# Fitting a minibinder to a bacterial DUF2058 protein

The surface our binder covers is mostly beta strand, with a little loop at its edge, and it mixes aromatic and aliphatic side chains with lysines. It belongs to a bacterial DUF2058 domain-containing protein, and a 64-residue minibinder lies against it using its first and third helices. Every structure and outcome here comes from computation, not from measured affinities.

Target sequence: MGLSLQDQLLKAGVADKKQANKANKEKRAQRKENKGKNNTPEINKTRQEQLAQAKRSAELNRQFNREKEKQEKLAQVKQLIEENHLDLRKYENPYYFKVGNKIKKLYVNDEITKKLGQGELAIVTLNSVYEIVPANVARKIADRDPDALVVLHKPEEES

Starting binder: SSEAERIKRNAEAIDRFYRLMQRGPEFGERVMEEFGFKSEDELIDYVNERGEELLDFLERYENQ

Computed backbone of the complex, before any changes:
């Protein structure tokens, strides 16, 4: 039985959710017991457990919020690409570019090749799909996801 | 490991191949003629997967 996305999320959250649920049950039981006992070491232990659970819960919330923000930024990148990409279907001249340790290609024309070299157009990616967008759009995309920017040449004058 | 070395050499081959492609169309034509590739697509696929096998040729061509 392989690990599913739900299993991975539960695994990452199960340790913390189980800890939080266990701490809540212990806290309720500990309060009943502590009413029958005055200032004991068990009272101090429950307070430390409550503080640890609150800190762990806060850490999990921060991690969840950061992941949610990342996904929101990726959705914005997708929309920017969908709204601004060039239609390359009619072109037949290959333009080769490097992505990591691989050479990839898009079909373009001479005008697009020139504008790519001048830094007026850029190549971006989402989910291993490559698109060409205006350079100003590519910068907006990179602000949200730096890994989405594949090619953006500097103008011939190096700054 | 020897696989790590092969990957490193292949990355070097891809980098050299890309630079030579920028010089003009003569390089791609020469490679396809020399090694019998029938299209640029076939050549690029080979370089991406097994480019280290071309390193001696790439180095000689680059140093011309």
């Amino acid at each position: 039985m392989g690990l599913s996305l739900q299993d991975q999320l539960l695994k990452a959250g199960v340790a913390d959710k189980k800890q939080a649920n266990k701490a809540n049950k212990e806290k309720r039981a500990q309060r009943k017991e502590n009413k029958g006992k005055n200032n004991t070491p068990e009272i101090n232990k429950t307070r430390q457990e409550q503080l640890a659970q609150a800190k762990r819960s806060a850490e999990l919330n921060r991690q969840f919020n950061r992941e949610k923000e990342k996904q929101e930024k990726l959705a914005q990148v997708k929309q920017l690409i969908e709204e601004n990409h060039l239609d390359l279907r009619k072109y037949e001249n290959p333009y080769y570019f490097k992505v990591g340790n691989k050479i990839k290609k898009l079909y373009v024309n001479d005008e697009i090749t020139k504008k790519l070299g001048q830094g007026e157009l850029a190549i971006v990616t989402l989910n291993s799909v490559y698109e060409i967008v205006p350079a100003n759009v590519a910068r907006k995309i990179a602000d949200r996801d730096p890994d989405a920017l594949v090619v953006l040449h500097k103008p011939e004058e190096e700054s | 490991s020897s696989e790590a070395e092969r990957i490193k050499r292949n990355a070097e081959a891809i980098d050299r191949f890309y630079r030579l492609m920028q010089r003009g169309p003569e390089f791609g034509e020469r490679v396809m003629e020399e090694f019998g590739f029938k299209s640029e697509d076939e050549l690029i696929d080979y370089v991406n997967e097994r480019g280290e096998e071309l390193l001696d040729f790439l180095e000689r061509y680059e140093n011309q």

Residues numbered up to 64 are the binder's, and those above 90 are the target's. Each step makes one or more swaps in the running best, initially the starting binder, and is judged against it.

1. What does E to D at position 49 do to affinity, given that E49 on helix 3 only grazes the target's K102? The prediction shows no discernible effect, so the swap is not kept. D49 grazes K102 too. The charge is preserved, and such a marginal contact probably has little to lose from a shorter side chain.

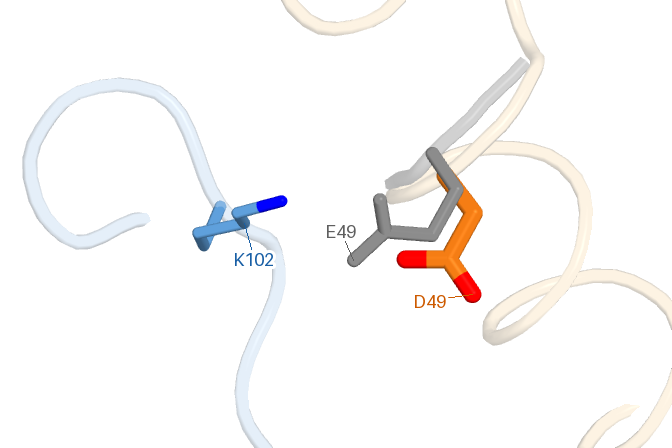
E to D at position 49 beside K102, with the old side chain gray, the new one orange and target residues blue. Each close-up shows one of several predicted models, with close polar atoms joined by dashes; some don't hold up in repeat predictions, and the text doesn't count them.

2. N48 on helix 3 rests against K102, hydrogen bonds to it through its own backbone, and also bonds to the backbone of I103. Is binding lower or higher after N to K at position 48? Much lower, by prediction. The model cannot place the binder reliably. Lysine probably cannot reproduce the short amide's bond to the strand, and it brings positive charge to a lysine-rich patch.

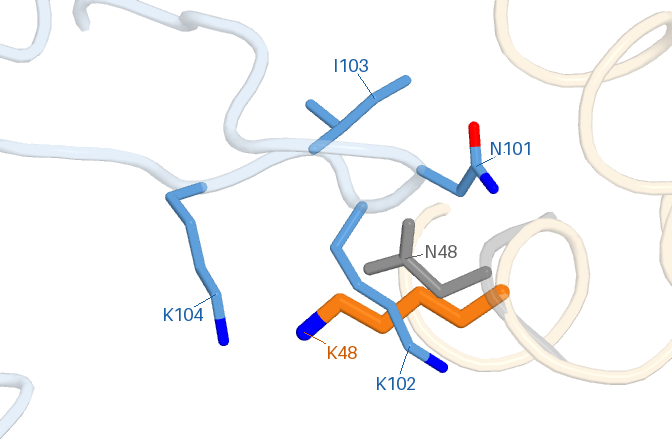
N to K at position 48, overlaid on the earlier pose, with target residues N101 to K104.

3. What should we expect from N to D at position 48, where the asparagine meets K102 and the I103 backbone? It is expected to diminish binding sharply, and no dependable pose emerges. Aspartate has nearly the same shape and a charge that suits lysines, but it lacks the amide's hydrogen bond donor. That donor may be what the target's backbone needs.

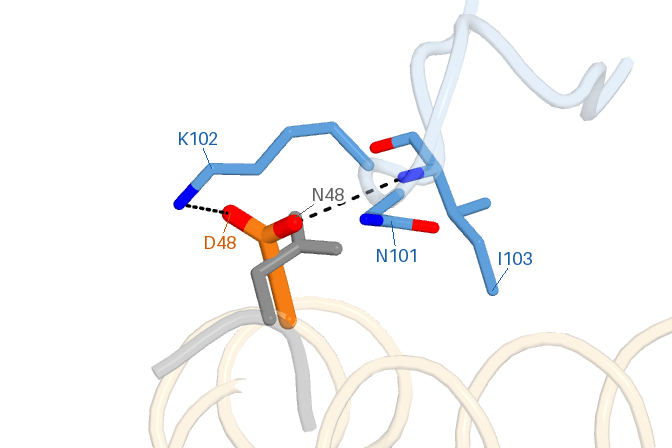
N to D at position 48, with target residues N101, K102 and I103.

4. I44 on helix 3 lies against the target's Y96 and I103. How does I to H at position 44 affect affinity? Predicted affinity decreases greatly, leaving the binder's placement uncertain. A flat, polar ring is likely a poor substitute for a branched hydrocarbon between these largely nonpolar neighbors.

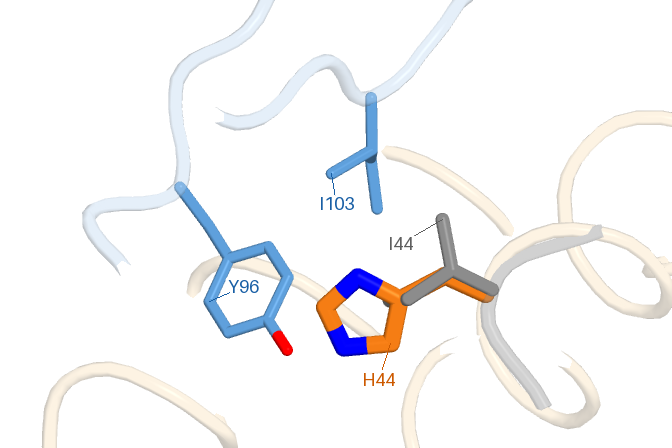
I to H at position 44, overlaid on the earlier pose, with the target's Y96 and I103.

5. Does binding go down or up with M to P at position 21, where the methionine on helix 1 leans on Y96? Far down in the model, which finds no convincing complex. Proline lacks methionine's reach and cannot donate a helical backbone hydrogen bond, so the cause could be a lost contact, a distorted helix or both.

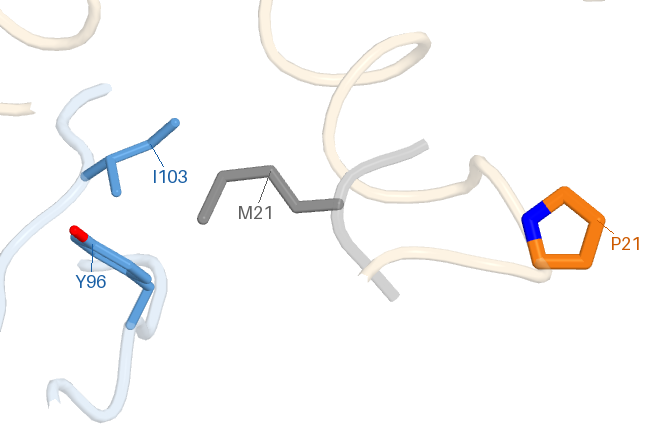
M to P at position 21, overlaid on the earlier pose, with the target's Y96 and I103.

6. On helix 1, A11 touches the loop residue N101 and F17 touches I103. What is the expected effect of A to W at position 11 with F to Y at position 17? Binding should diminish greatly, and the pose becomes unreliable. Tryptophan may crowd the loop, or the added hydroxyl may sit badly near I103. The pair does not tell us which.

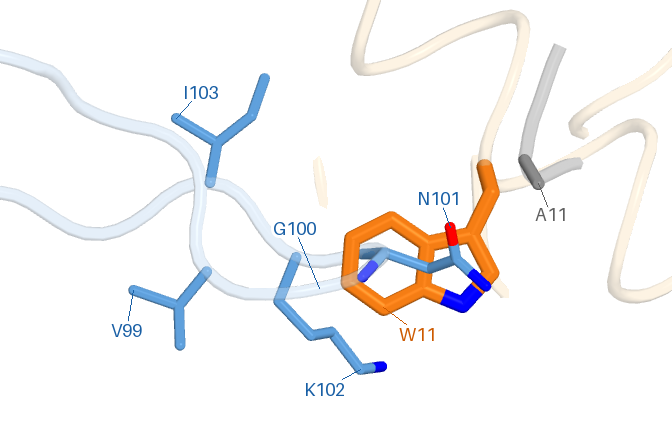
A to W at position 11, overlaid on the earlier pose, with target residues V99 to I103.

7. D15 on helix 1 forms a salt bridge with K98, while E40 on helix 3 hydrogen bonds to Y96. What happens to affinity with D to Y at position 15 and E to N at position 40? Computed affinity falls steeply, with no trustworthy arrangement of the chains. Both swaps remove negative charge facing a positive surface, a plausible cause that cannot be pinned on either alone.

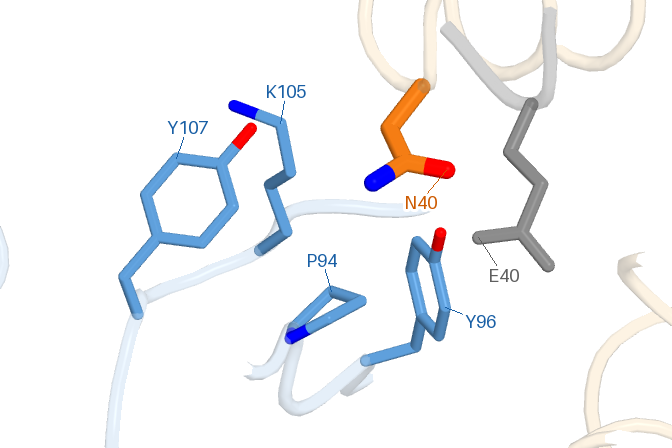
E to N at position 40, with the target's P94, Y96, K105 and Y107.

8. Q22 on helix 1 has no lasting contact with the target. Is binding lower or higher after Q to F at position 22? Neither: it is predicted to be essentially the same, and the running best stands. F22 makes no lasting contact either, so the extra hydrophobic surface apparently goes unused.

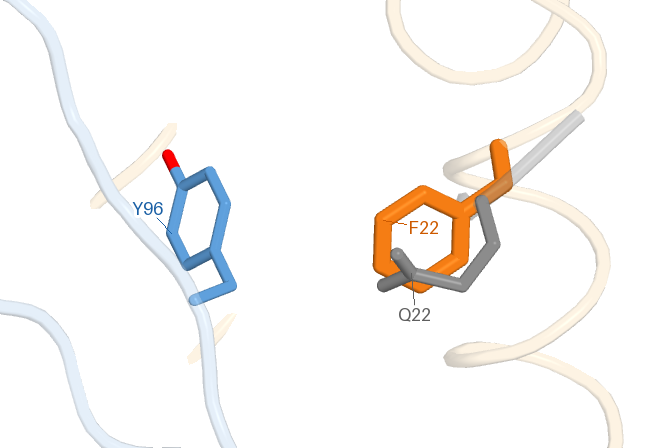
Q to F at position 22, with the target's Y96.

9. What should A to V at position 11 and N to S at position 48 do, given that A11 meets N101 and N48 meets K102 and I103? They are expected to diminish binding severely, and the model settles on no clear pose. Serine may be too short to bond as asparagine does, in keeping with steps 2 and 3, though the bulkier valine could contribute.

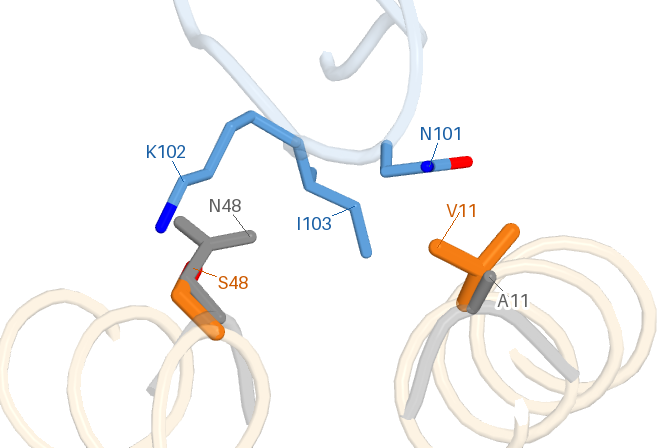
N to S at position 48 and A to V at position 11, overlaid on the earlier pose, with the target's N101, K102 and I103.

10. F17 sits against I103, and its helix 1 neighbor Y18 covers F97 and K98. How does affinity respond to F to W at position 17 with Y to D at position 18? Modelled affinity decreases greatly, and the binder's position is left in doubt. Tryptophan may be too large for its slot, while aspartate gives up an aromatic contact and is a weak helix former. Either could be responsible.

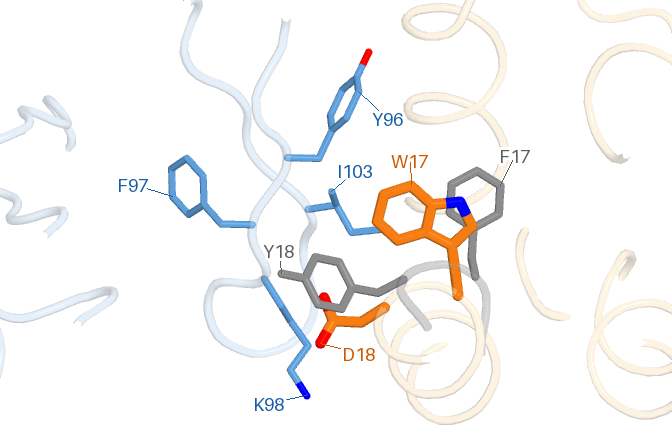
Y to D at position 18 and F to W at position 17, with the target's Y96, F97, K98 and I103.

11. Is binding weaker or stronger after Y to A at position 18, which removes the ring lying on F97 and K98? About the same, by prediction, so Y18 stays. A18 touches I103, Q22 reaches Y95 and bonds to the Y96 backbone, and E40 settles against Y96. F17 loses I103, and N48 loses its backbone bond to K102. These shifts may offset one another, and the ring appears dispensable.

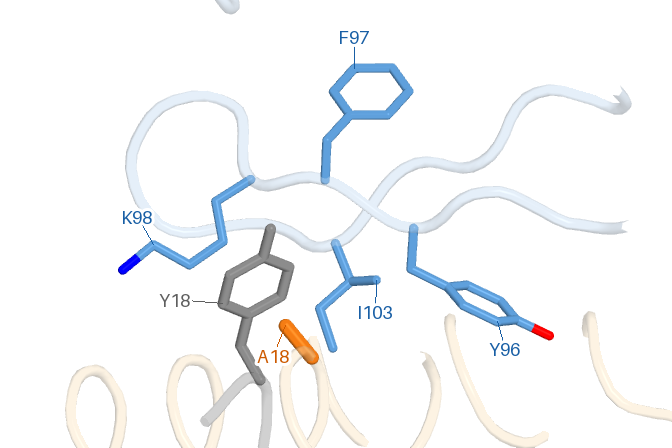
Y to A at position 18, with the target's Y96, F97, K98 and I103.

12. On helix 3, D41 makes a salt bridge with K105 and E49 brushes K102. What effect should we expect from D to E at position 41 with E to P at position 49? A large loss of predicted binding. E41 hardly reaches K105, P49 has no stable contact, and N48's backbone bond to K102 goes, although Y18 gains I103. The longer acid may misplace its charge, or proline may disturb the helix beside N48.

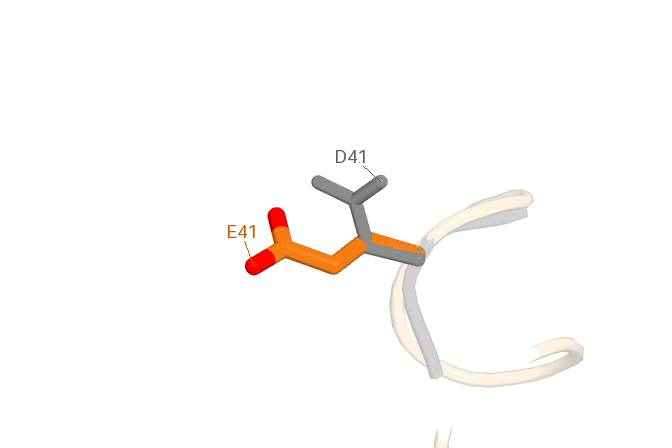
D to E at position 41, with the old binder overlaid on the new pose and no target residue near enough to draw.

13. I14 on helix 1 touches N101 and I103, and I44 touches Y96 and I103. What does I to V at both positions 14 and 44 do to affinity? Predicted affinity increases, making this the new running best. Both valines keep those contacts, with V14 adding K102 and V44 adding K105. Y18 gains I103 and E40 rests on P94 and K105, while N48's backbone bond to K102 is lost. Smaller branched side chains may let the helices sit closer, but neither swap can claim the gain alone.

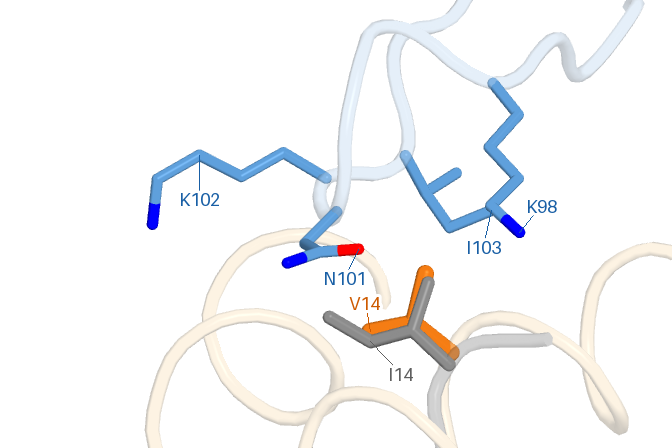
I to V at position 14, with the target's K98, N101, K102 and I103.

14. Is binding lower or higher after D to S at position 15, the salt bridge partner of K98? Lower in the prediction, so D15 stays. S15 hydrogen bonds to K98 instead. F17 and E40 gain contact with Y96, but Y18 leaves I103 and D41 stops resting on K105. A neutral hydroxyl probably holds the lysine less well than a carboxylate does.

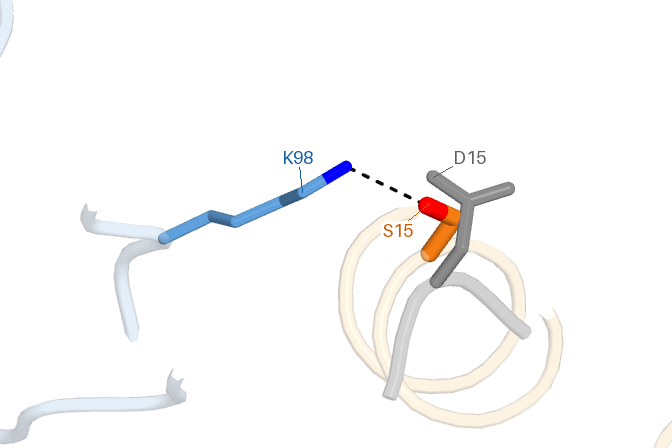
D to S at position 15, with the target's K98.

15. V44 now touches Y96, I103 and K105, while N48 lies on K102 and bonds to the I103 backbone. What is expected of V to I at position 44 with N to F at position 48? Greatly diminished binding, with no credible pose. Isoleucine was tolerated in the starting binder, so suspicion falls on phenylalanine, whose side chain cannot hydrogen bond to the strand. This pairing does not prove it.

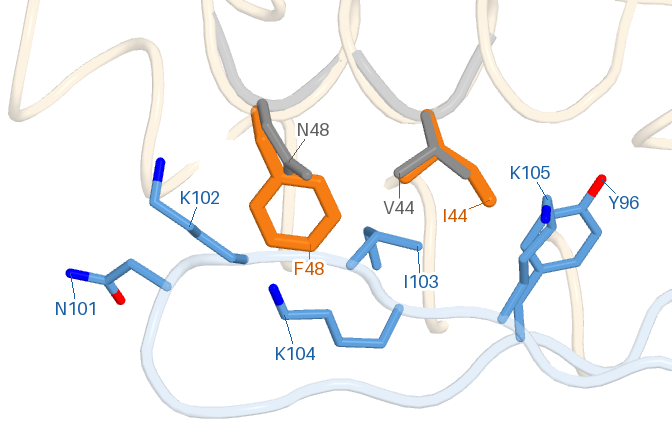
V to I at position 44 and N to F at position 48, overlaid on the earlier pose, with the target's Y96 and N101 to K105.

16. Y46 on helix 3 makes no consistent contact with the target. How does Y to F at position 46 affect affinity? Computed affinity increases, and the swap joins the valines in the running best. F46 also stays off the target, while F17 gains Y96 and D41 no longer rests against K105. The contacts do not really explain the gain. Dropping the hydroxyl may improve the binder's own packing.

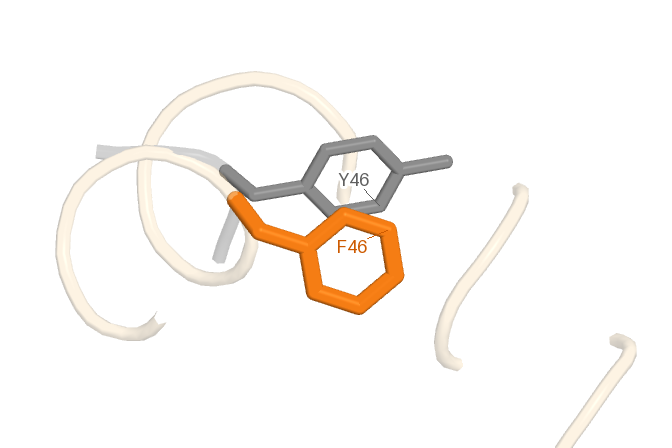
Y to F at position 46, with no target residue near enough to draw.

17. In the running best, L43 on helix 3 presses on Y96. Does binding fall or rise with L to V at position 43? It is predicted to fall, so leucine remains. V43 only skims Y96, F17 loses that ring too, and N48 stops resting on I103. New contacts of E40 with Y107 and V47 with I103 evidently do not compensate. This position seems to need leucine's reach.

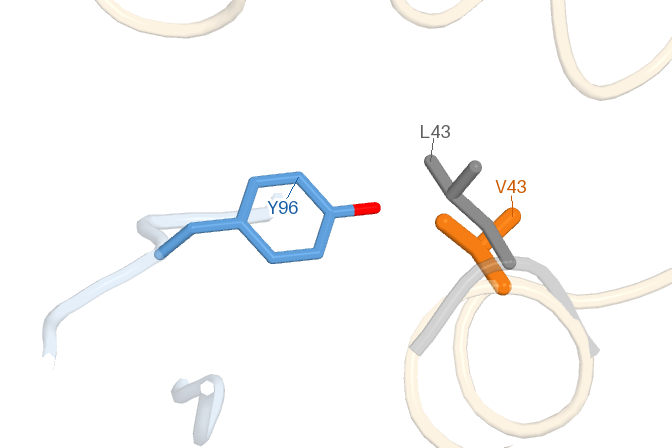
L to V at position 43, with the target's Y96.

18. E40 now lies on P94 and K105 and hydrogen bonds to Y107, while N48 touches and bonds to both K102 and I103. What should follow from E to D at position 40 with N to G at position 48? Binding is expected to diminish drastically, and the complex cannot be modelled with confidence. Glycine removes the amide and tends to loosen helices, and aspartate may fall short of Y107. Their shares cannot be separated.

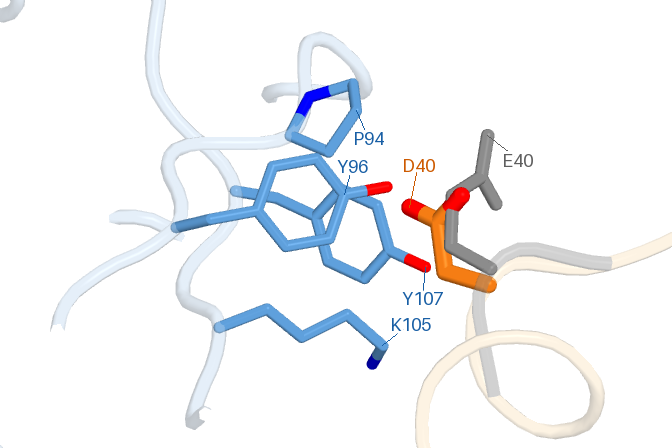
E to D at position 40, overlaid on the earlier pose, with the target's P94, Y96, K105 and Y107.

19. What does Y to E at position 18 do to affinity, with the tyrosine now touching F97, K98 and I103? There is no discernible predicted effect, and the running best is unchanged. E18 lies along K98 and hydrogen bonds to its backbone, perhaps making up for the lost ring. With step 11, this suggests that position 18 is forgiving, and that tryptophan at 17 or aspartate's particular geometry was the trouble in step 10.

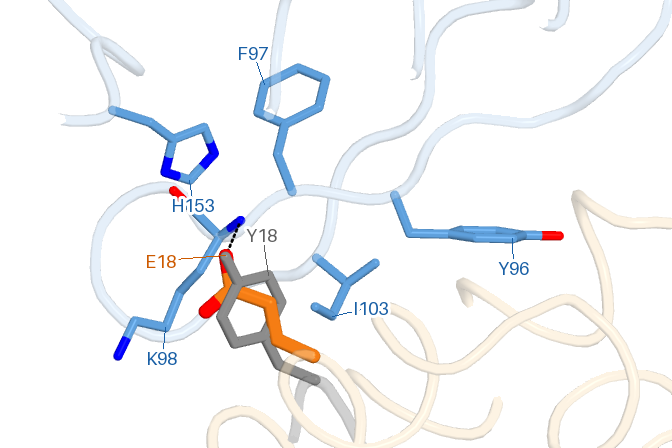
Y to E at position 18, with the target's Y96, F97, K98, I103 and H153.

The best design overall comes from step 16 and carries I to V at positions 14 and 44 and Y to F at position 46. Its predicted binding is far better than the starting binder's, and its interface is modelled with confidence.

Final binder: SSEAERIKRNAEAVDRFYRLMQRGPEFGERVMEEFGFKSEDELVDFVNERGEELLDFLERYENQ

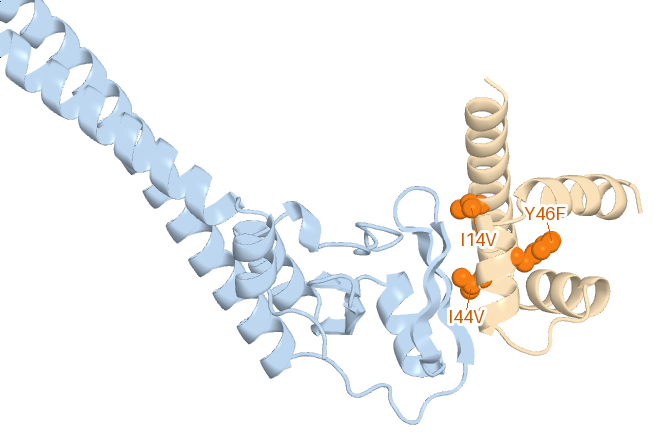
The whole final complex, with the target pale blue, the binder pale orange and side chains that differ from the start as orange spheres.

So what does this target want? The predictions favor a nonpolar center over its Y96 and I103, built from V14, F17, M21, L43 and V44. Valines at 14 and 44 do better as a pair than isoleucines, while position 43 prefers the longer leucine. Beside this center they favor asparagine at 48, bonded to the I103 backbone, since every design that replaces it fares far worse. A small A11 meets the N101 loop, though larger residues there were only tried alongside other swaps.

Around the edge, the predictions favor acids facing the lysines: D15 with K98, D41 with K105, and E40 lying on K105 while bonding to Y107. E49 also pairs with K102 in the final model, although aspartate served about as well early on. Positions 18 and 22 have room to vary, and phenylalanine is preferred at 46, off the interface. The swaps they argue against are histidine at 44, loss of the charge at 15, proline in the contacting helices and, less certainly, larger rings at 17.